Student: This site mixes exposed hydrophobic side chains with charged ones, mostly acidic. How does a binder cover the former without burying the latter unpaired? The target is a response regulator transcription factor from Pedobacter boryungensis, possibly just one domain of it.

Target: MMKKSIYVLEDEAVLRELFTYLLSQDGFQVSAYPNATTFHAALGQHDLPDMMLLDVCLPDGNGADICKELKSHKQTKDIPILIMSATDDLLSIKIESSADDHLEKPFDIDTFKEKTRKLASMTVRL

Starting nanobody: QVQLVESGGGLVQAGGSLRLSCAASGSISSVMAMGWYRQAPGKQRELVAAITNGDDIIYADSVKGRFTLSRDNAKNTVYLQMNSLKPEDTAVYYCNVVYSREYWGQGTQVTVSS

The predicted pose of the binder on its target:
């Protein structure tokens, strides 16, 4: 079976390393980016991933706005997106951004694994 | 707010052992991960070992088989048992917890003399 690919947009280095480790152990091919600029450059240069994990708070942007933009384009609107934030309003942000799911920080690592596996299963192509 | 209390660093001869401990305080019921990073002079900070709230344990390749990470969940405390220490292990060791954000201790010096 081919590995599912995931882009991770997370500005805190420890979290980015942790997610990369955990997702790689679950069989994902992980590409992780520390800011919106490098994330967008990767989208323009490489094949699109099977799913994305976006932190809302970024040094050079807002992951919810990025999610909303991606969901407005035909080429990217069907890619499952999980958004993360420490904010209590994350459900409202998920709805407004059209994200496929959300995780409020701090979260259980088992919940993180369950949600990423579920969203990755949504990219099965016929 | 999370506060970190580190202990156990010091000077040791090569081949010796040290045990580091780090207790997190404050809102500790939902810590996602805890662990240790180290930074040698002129180098970037690097992961040594971490444990998640799902009981995943991560070790850097350079310390596998020599260092053992353990956790006391009731105390939100992690321990790093460092055996067979080498001069290359000389660094400032930082406790780290992952809550809603990363939190760092002030660091404890480990010096391994040859």
């Amino acid at each position: 079976m081919m590995k599912k690919s995931i882009y991770v947009l997370e500005d805190e280095a420890v979290l980015r390393e942790l997610f990369t480790y955990l997702l790689s152990q679950d069989g994902f091919q992980v590409s992780a980016y520390p800011n919106a600029t490098t994330f967008h450059a990767a989208l323009g240069q490489h094949d699109l991933p099977d799913m994305m994990l976006l932190d809302v708070c970024l040094p050079d942007g807002n992951g919810a706005d990025i999610c909303k933009e991606l969901k407005s384009h035909k080429q990217t609107k069907d890619i499952p997106i999980l958004i993360m934030s420490a904010t209590d309003d994350l459900l409202s942000i998920k709805i407004e951004s059209s994200a496929d799911d959300h995780l409020e920080k701090p979260f259980d690592i088992d919940t993180f694994k369950e949600k990423t596996r579920k969203l990755a299963s949504m990219t099965v192509r016929l | 707010q999370v506060q970190l209390v580190e202990s156990g660093g010091g000077l040791v001869q090569a081949g010796g052992s040290l045990r580091l401990s780090c207790a997190a305080s404050g809102s500790i019921s939902s810590v996602m991960a805890m662990g240790w990073y180290r930074q040698a002079p002129g180098k970037q900070r690097e992961l040594v070992a971490a444990i998640t709230n799902g009981d995943d344990i991560i070790y850097a390749d350079s310390v596998k088989g020599r260092f053992t990470l353990s956790r006391d969940n009731a105390k939100n405390t992690v321990y790093l048992q460092m055996n067979s220490l080498k001069p290359e292990d000389t660094a400032v060791y930082y406790c780290n917890v992952v809550y809603s954000r990363e939190y760092w201790g002030q660091g404890t010096q480990v010096t391994v003399s040859s």

Tutor: We can judge only from models: all structures and binding effects here are computed, not measured. Numbering is sequential along each chain, not by an antibody scheme. Mutations are in the binder, and each design is compared with the best so far, the reference.

Student: In CDR3, S100 lies against the target's K105. What does S100Y do?

Tutor: It is predicted to be harmless, but no better, so the reference stays. The ring reaches the target's A86 too, without apparent benefit.

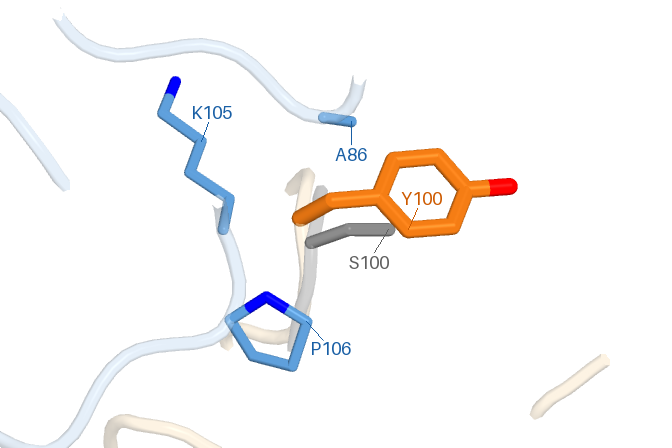
S100Y near A86, K105 and P106, with the old side chain gray, the new one orange and target residues blue. Only one of the repeated predictions is pictured each time, with dashes for its possible hydrogen bonds; a bond that most other predictions lack is treated as absent in the text.

Student: Nearby, E102 touches the target's V14 and its like-charged E12. What about E102L?

Tutor: Predicted affinity rises, and this becomes the reference. Leucine keeps both contacts, and removing the repulsion between acids probably explains the gain.

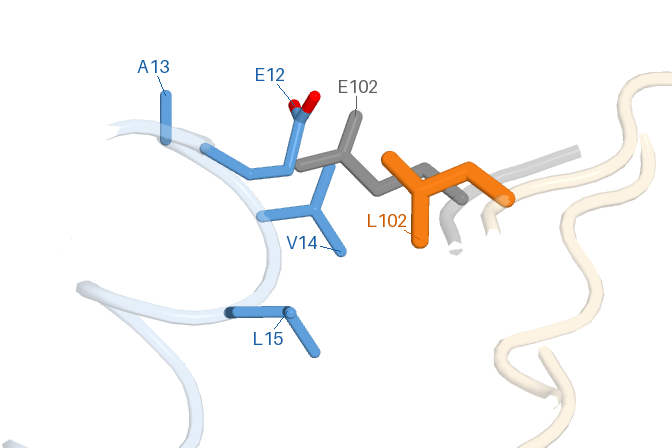
E102L beside target residues E12, V14 and L15.

Student: In CDR2, T52 touches the target's I109, G54 grazes I109 and D110, D56 pairs with K113, and I58 rests on Y21. And T52M/G54N/D56G/I58Y?

Tutor: The calculation disfavors it. M52 extends to the target's L18, Y21 and L22, and N54 hydrogen-bonds to D110, but the salt bridge disappears and the binder's V98 leaves L15. Added contacts evidently need not mean a better fit.

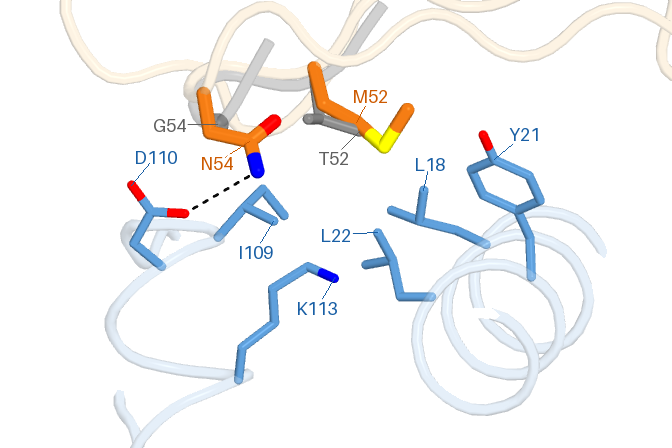
T52M and G54N among target residues L18, Y21, L22, I109 and D110.

Student: In CDR1, S30 grazes the target's P106, and M32 touches F19, P106 and F107. G54 still skims I109 and D110, while L102 meets E12 and V14. How does S30R/M32I/G54N/L102A fare?

Tutor: It is predicted to improve binding, and all four mutations enter the reference. R30 forms a salt bridge with the target's D108, I32 covers P106 and F107, N54 hydrogen-bonds to D110, and the backbone of A102 bonds to E12. Polar partners for those acids may help, though this design cannot apportion credit.

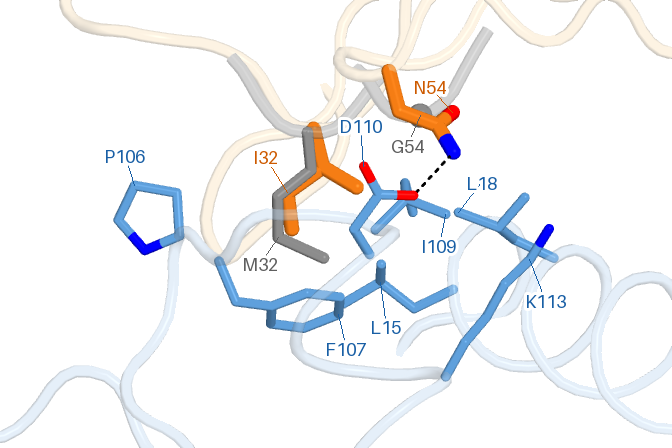
M32I and G54N near target residues P106, F107, I109 and D110.

Student: Now I32 covers the target's P106 and F107, I58 meets Y21, V98 touches V14 and L15, and A102 adjoins E12 and V14. What about I32L/I58T/V98A/A102L?

Tutor: Predicted affinity falls sharply, and no reliable binding arrangement emerges. Altering several hydrophobic contacts together may remove too much support.

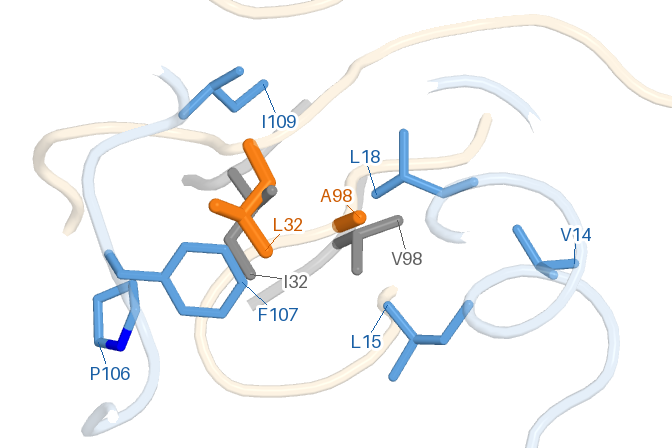
I32L and V98A with target residues V14, L15, P106 and F107.

Student: A102 bonds through its backbone to the target's E12. What happens with A102E alone?

Tutor: Predicted affinity is lower. That bond survives, and glutamate adds others to the target's backbone at A13 and V14, but like charges are neighbors again, which probably costs more. The binder's D56 also loses K113.

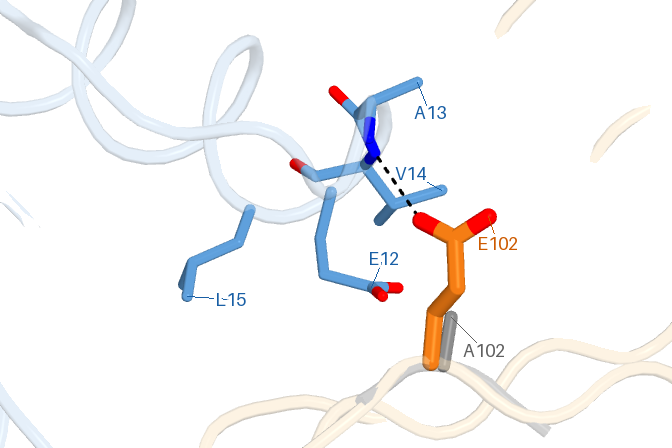
A102E beside target residues E12, A13 and V14.

Student: R30 pairs with the target's D108 and D56 with K113, while I57 brushes Y21 and S100 touches K105. And R30H/D56T/I57L/S100D?

Tutor: Predicted affinity is about the same, so the reference holds. Both salt bridges vanish, and D100 still lies against K105. Those bridges seem dispensable, perhaps because water competes for exposed charges.

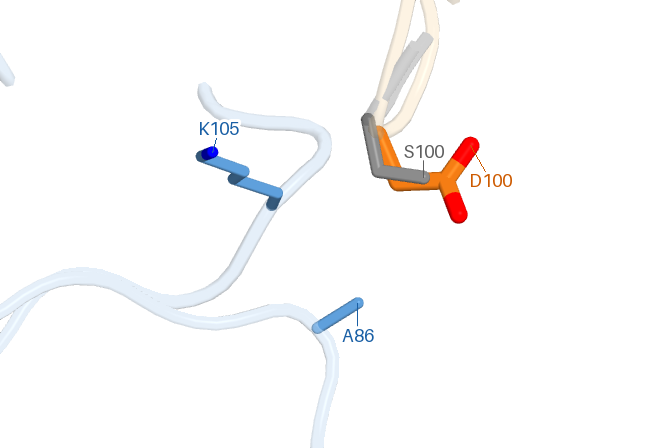
S100D near target residues A86 and K105.

Student: I32 sits on the target's P106 and F107, N54 on I109 and D110, I58 on Y21, and V98 on V14 and L15. What does I32T/N54R/I58Y/V98A do?

Tutor: It is predicted to be very harmful, and the binder's placement becomes uncertain. Threonine and alanine offer less nonpolar surface, a plausible cause, though the other mutations may contribute.

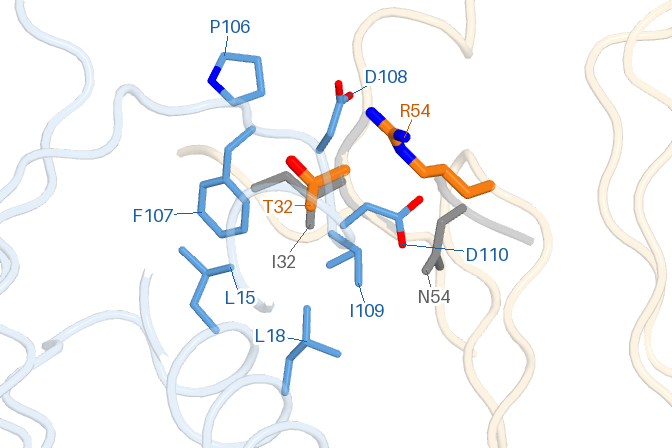
I32T and N54R, overlaid on the earlier design's pose, near target residues P106, F107, I109 and D110.

Student: Take R30 on the target's D108, I32 on P106 and F107, V98 on V14 and L15, and A102 by E12. What about R30S/I32M/V98A/A102E?

Tutor: This is disfavored by the calculation. M32 keeps those contacts and adds L15, but A98 hardly reaches the target, S30 loses the salt bridge, and E102 crowds E12. Glutamate was already unfavorable alone, and thinner packing may add to the cost.

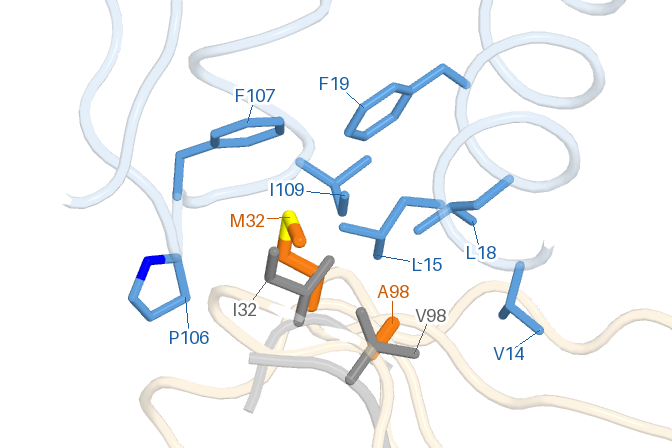
I32M and V98A among target residues V14, L15, L18, P106 and F107.

Student: With I32 on the target's P106 and F107, I58 on Y21 and S100 on K105, how does I32Y/I58D/S100Q fare?

Tutor: Predicted affinity is far lower, with no dependable model of the complex. Tyrosine may be too bulky at 32, or aspartate a poor partner for the Y21 ring.

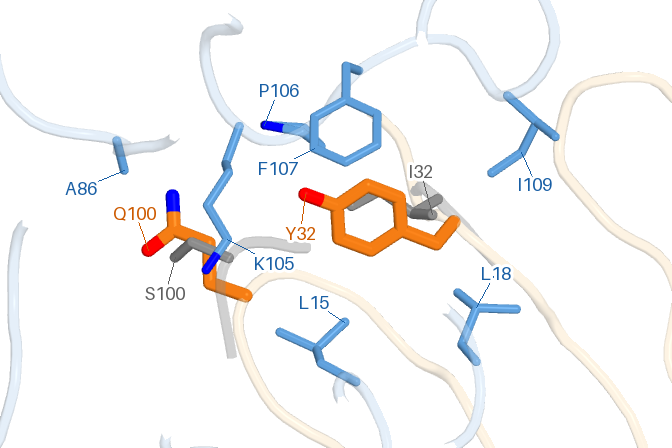
I32Y and S100Q with target residues A86, K105, P106 and F107.

Student: R30 pairs with the target's D108, N54 bonds to D110, D56 pairs with K113, and V31 has no lasting contact. And R30S/V31A/N54S/D56E?

Tutor: Predicted affinity hardly moves, and the reference stays. E56 preserves the K113 bridge, and S54 still touches I109. The bonds to D108 and D110 go, so neither looks essential, though new packing by the binder's I32 and N53 may compensate.

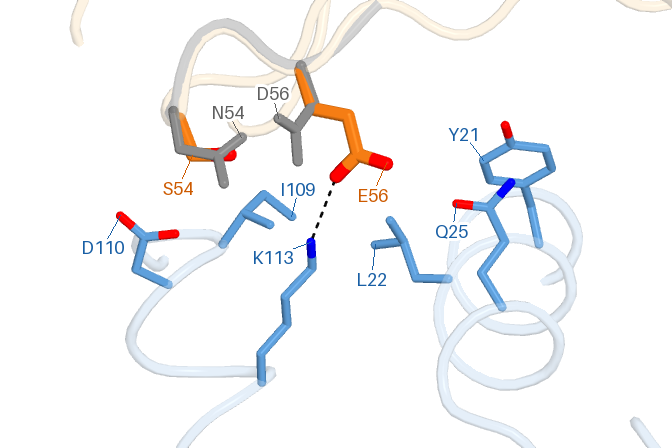
N54S and D56E near target residues I109, D110 and K113.

Student: S29, in CDR1, makes no regular contact with the target. What does S29A do?

Tutor: It is predicted to be neutral and is not adopted. Alanine stays clear of the target as well.

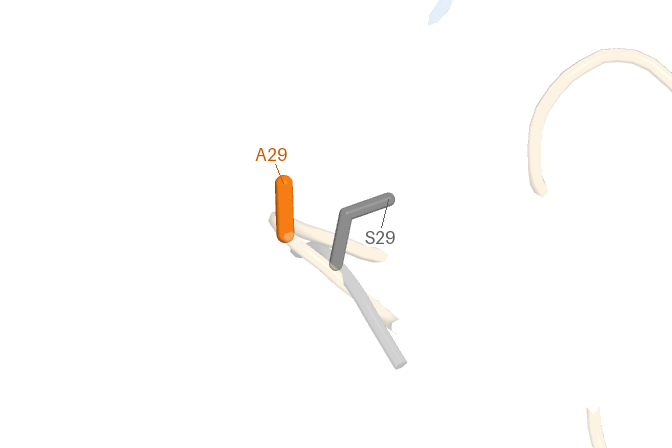
S29A, with no target residue close enough to draw.

Student: N54 touches the target's I109 and D110, D56 pairs with K113, and I57 skims Y21. What about N54W/D56Y/I57Y?

Tutor: The calculation strongly disfavors it and finds no convincing placement. Smaller replacements were tolerated at these positions, so the combined aromatic bulk may not fit.

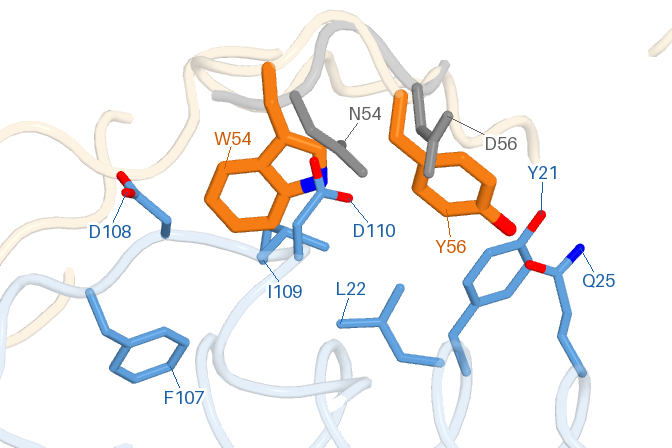
N54W and D56Y, overlaid on the earlier design's pose, near target residues Y21, L22, I109 and D110.

Student: S29, V31 and M34 all lack consistent contact with the target. What does S29A/V31A/M34S do?

Tutor: Predicted affinity is higher, making this the reference. The new residues make no consistent contact either, so contacts do not explain it. CDR1 might settle differently. S29A alone was neutral, which points toward the other mutations or the combination.

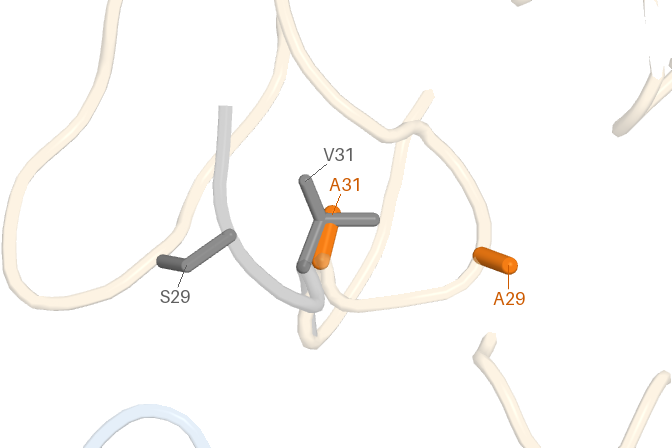
S29A and V31A, with the old binder overlaid on the new pose and no target residue close enough to draw.

Student: A102 touches the target's V14 and bonds to E12. What about A102L by itself?

Tutor: It is predicted to impair binding. Leucine reaches L15, but the backbone bond is lost, the binder's N96 and V98 leave V14, and I32 leaves L15. Leucine probably beat glutamate by being uncharged, while alanine lets the loop sit closer.

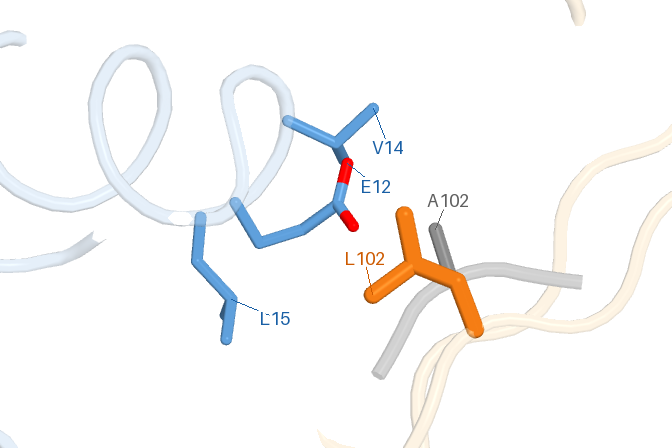
A102L against target residues E12, V14 and L15.

Student: I58 rests on the target's Y21, Y99 on P106, and A102 on E12 and V14. And I58R/Y99F/A102Y?

Tutor: Predicted affinity drops steeply, and the models give no trustworthy complex. Bulk at 102 is a suspect, given the leucine result, but so is charge at 58.

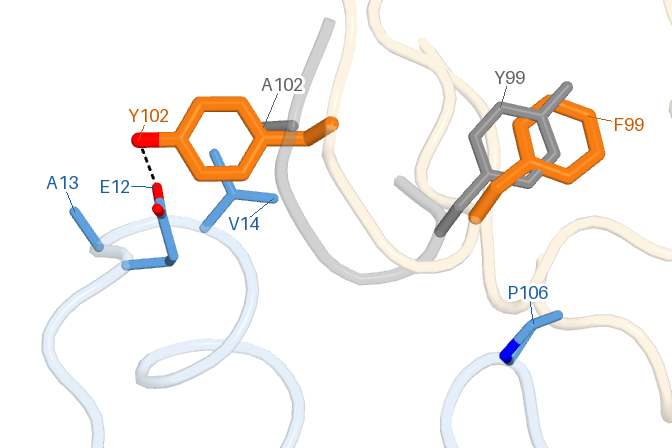
A102Y and Y99F with target residues E12, V14 and P106.

Student: T52 touches the target's I109, I58 meets Y21, and N96 lies on V14. How does T52R/I58L/N96Y fare?

Tutor: It is predicted to be harmful. Each position keeps its partner and R52 adds Y21, yet the binder's I32 loses L15 and N54 loses packing against D110. The larger residues may nudge their neighbors away.

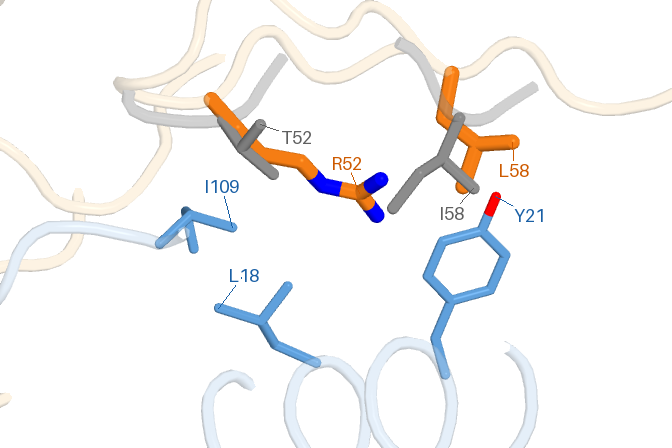
T52R and I58L near target residues L18, Y21 and I109.

Student: Which design is best overall?

Tutor: The one carrying S29A/S30R/V31A/M32I/M34S/G54N/E102A. Its interface is confidently modelled, and its predicted affinity is far higher than the start's.

Final nanobody: QVQLVESGGGLVQAGGSLRLSCAASGSIARAIASGWYRQAPGKQRELVAAITNNDDIIYADSVKGRFTLSRDNAKNTVYLQMNSLKPEDTAVYYCNVVYSRAYWGQGTQVTVSS

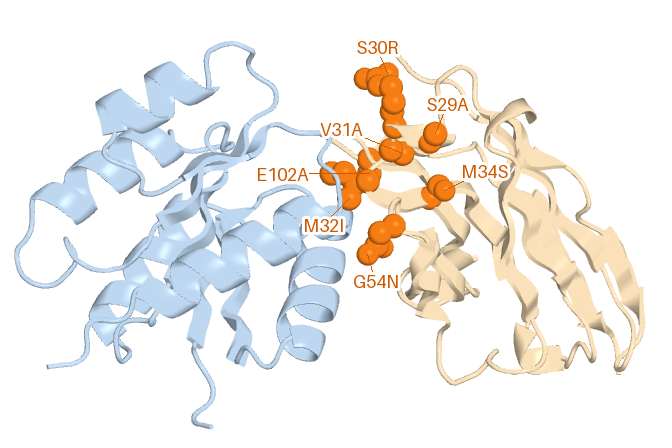
The final complex, with the target pale blue, the binder pale orange and side chains differing from the start as orange spheres.

Student: So what does this target want?

Tutor: The predictions favor compact hydrophobic side chains over its nonpolar patches: I32 on the target's L15, P106 and F107, V98 on V14 and L15, and I58 on Y21. Every design changing 58 or 98 fares worse, though neither is changed alone. The binder's Y37, N96 and W104 also cover V14, Y99 covers P106, and T52 meets I109.

Among polar contacts, the binder's N53 bonds to the target's backbone at F107 and I109, N54 to D110, and D56 pairs with K113. Those last two seem negotiable, as does position 100, and the R30 bridge is not among the final contacts.

The clearest preference is for a small, uncharged residue at 102, beside the target's E12. The predictions argue against an acid or bulk there, against loading CDR2 with aromatics, and against disturbing several hydrophobic contacts at once.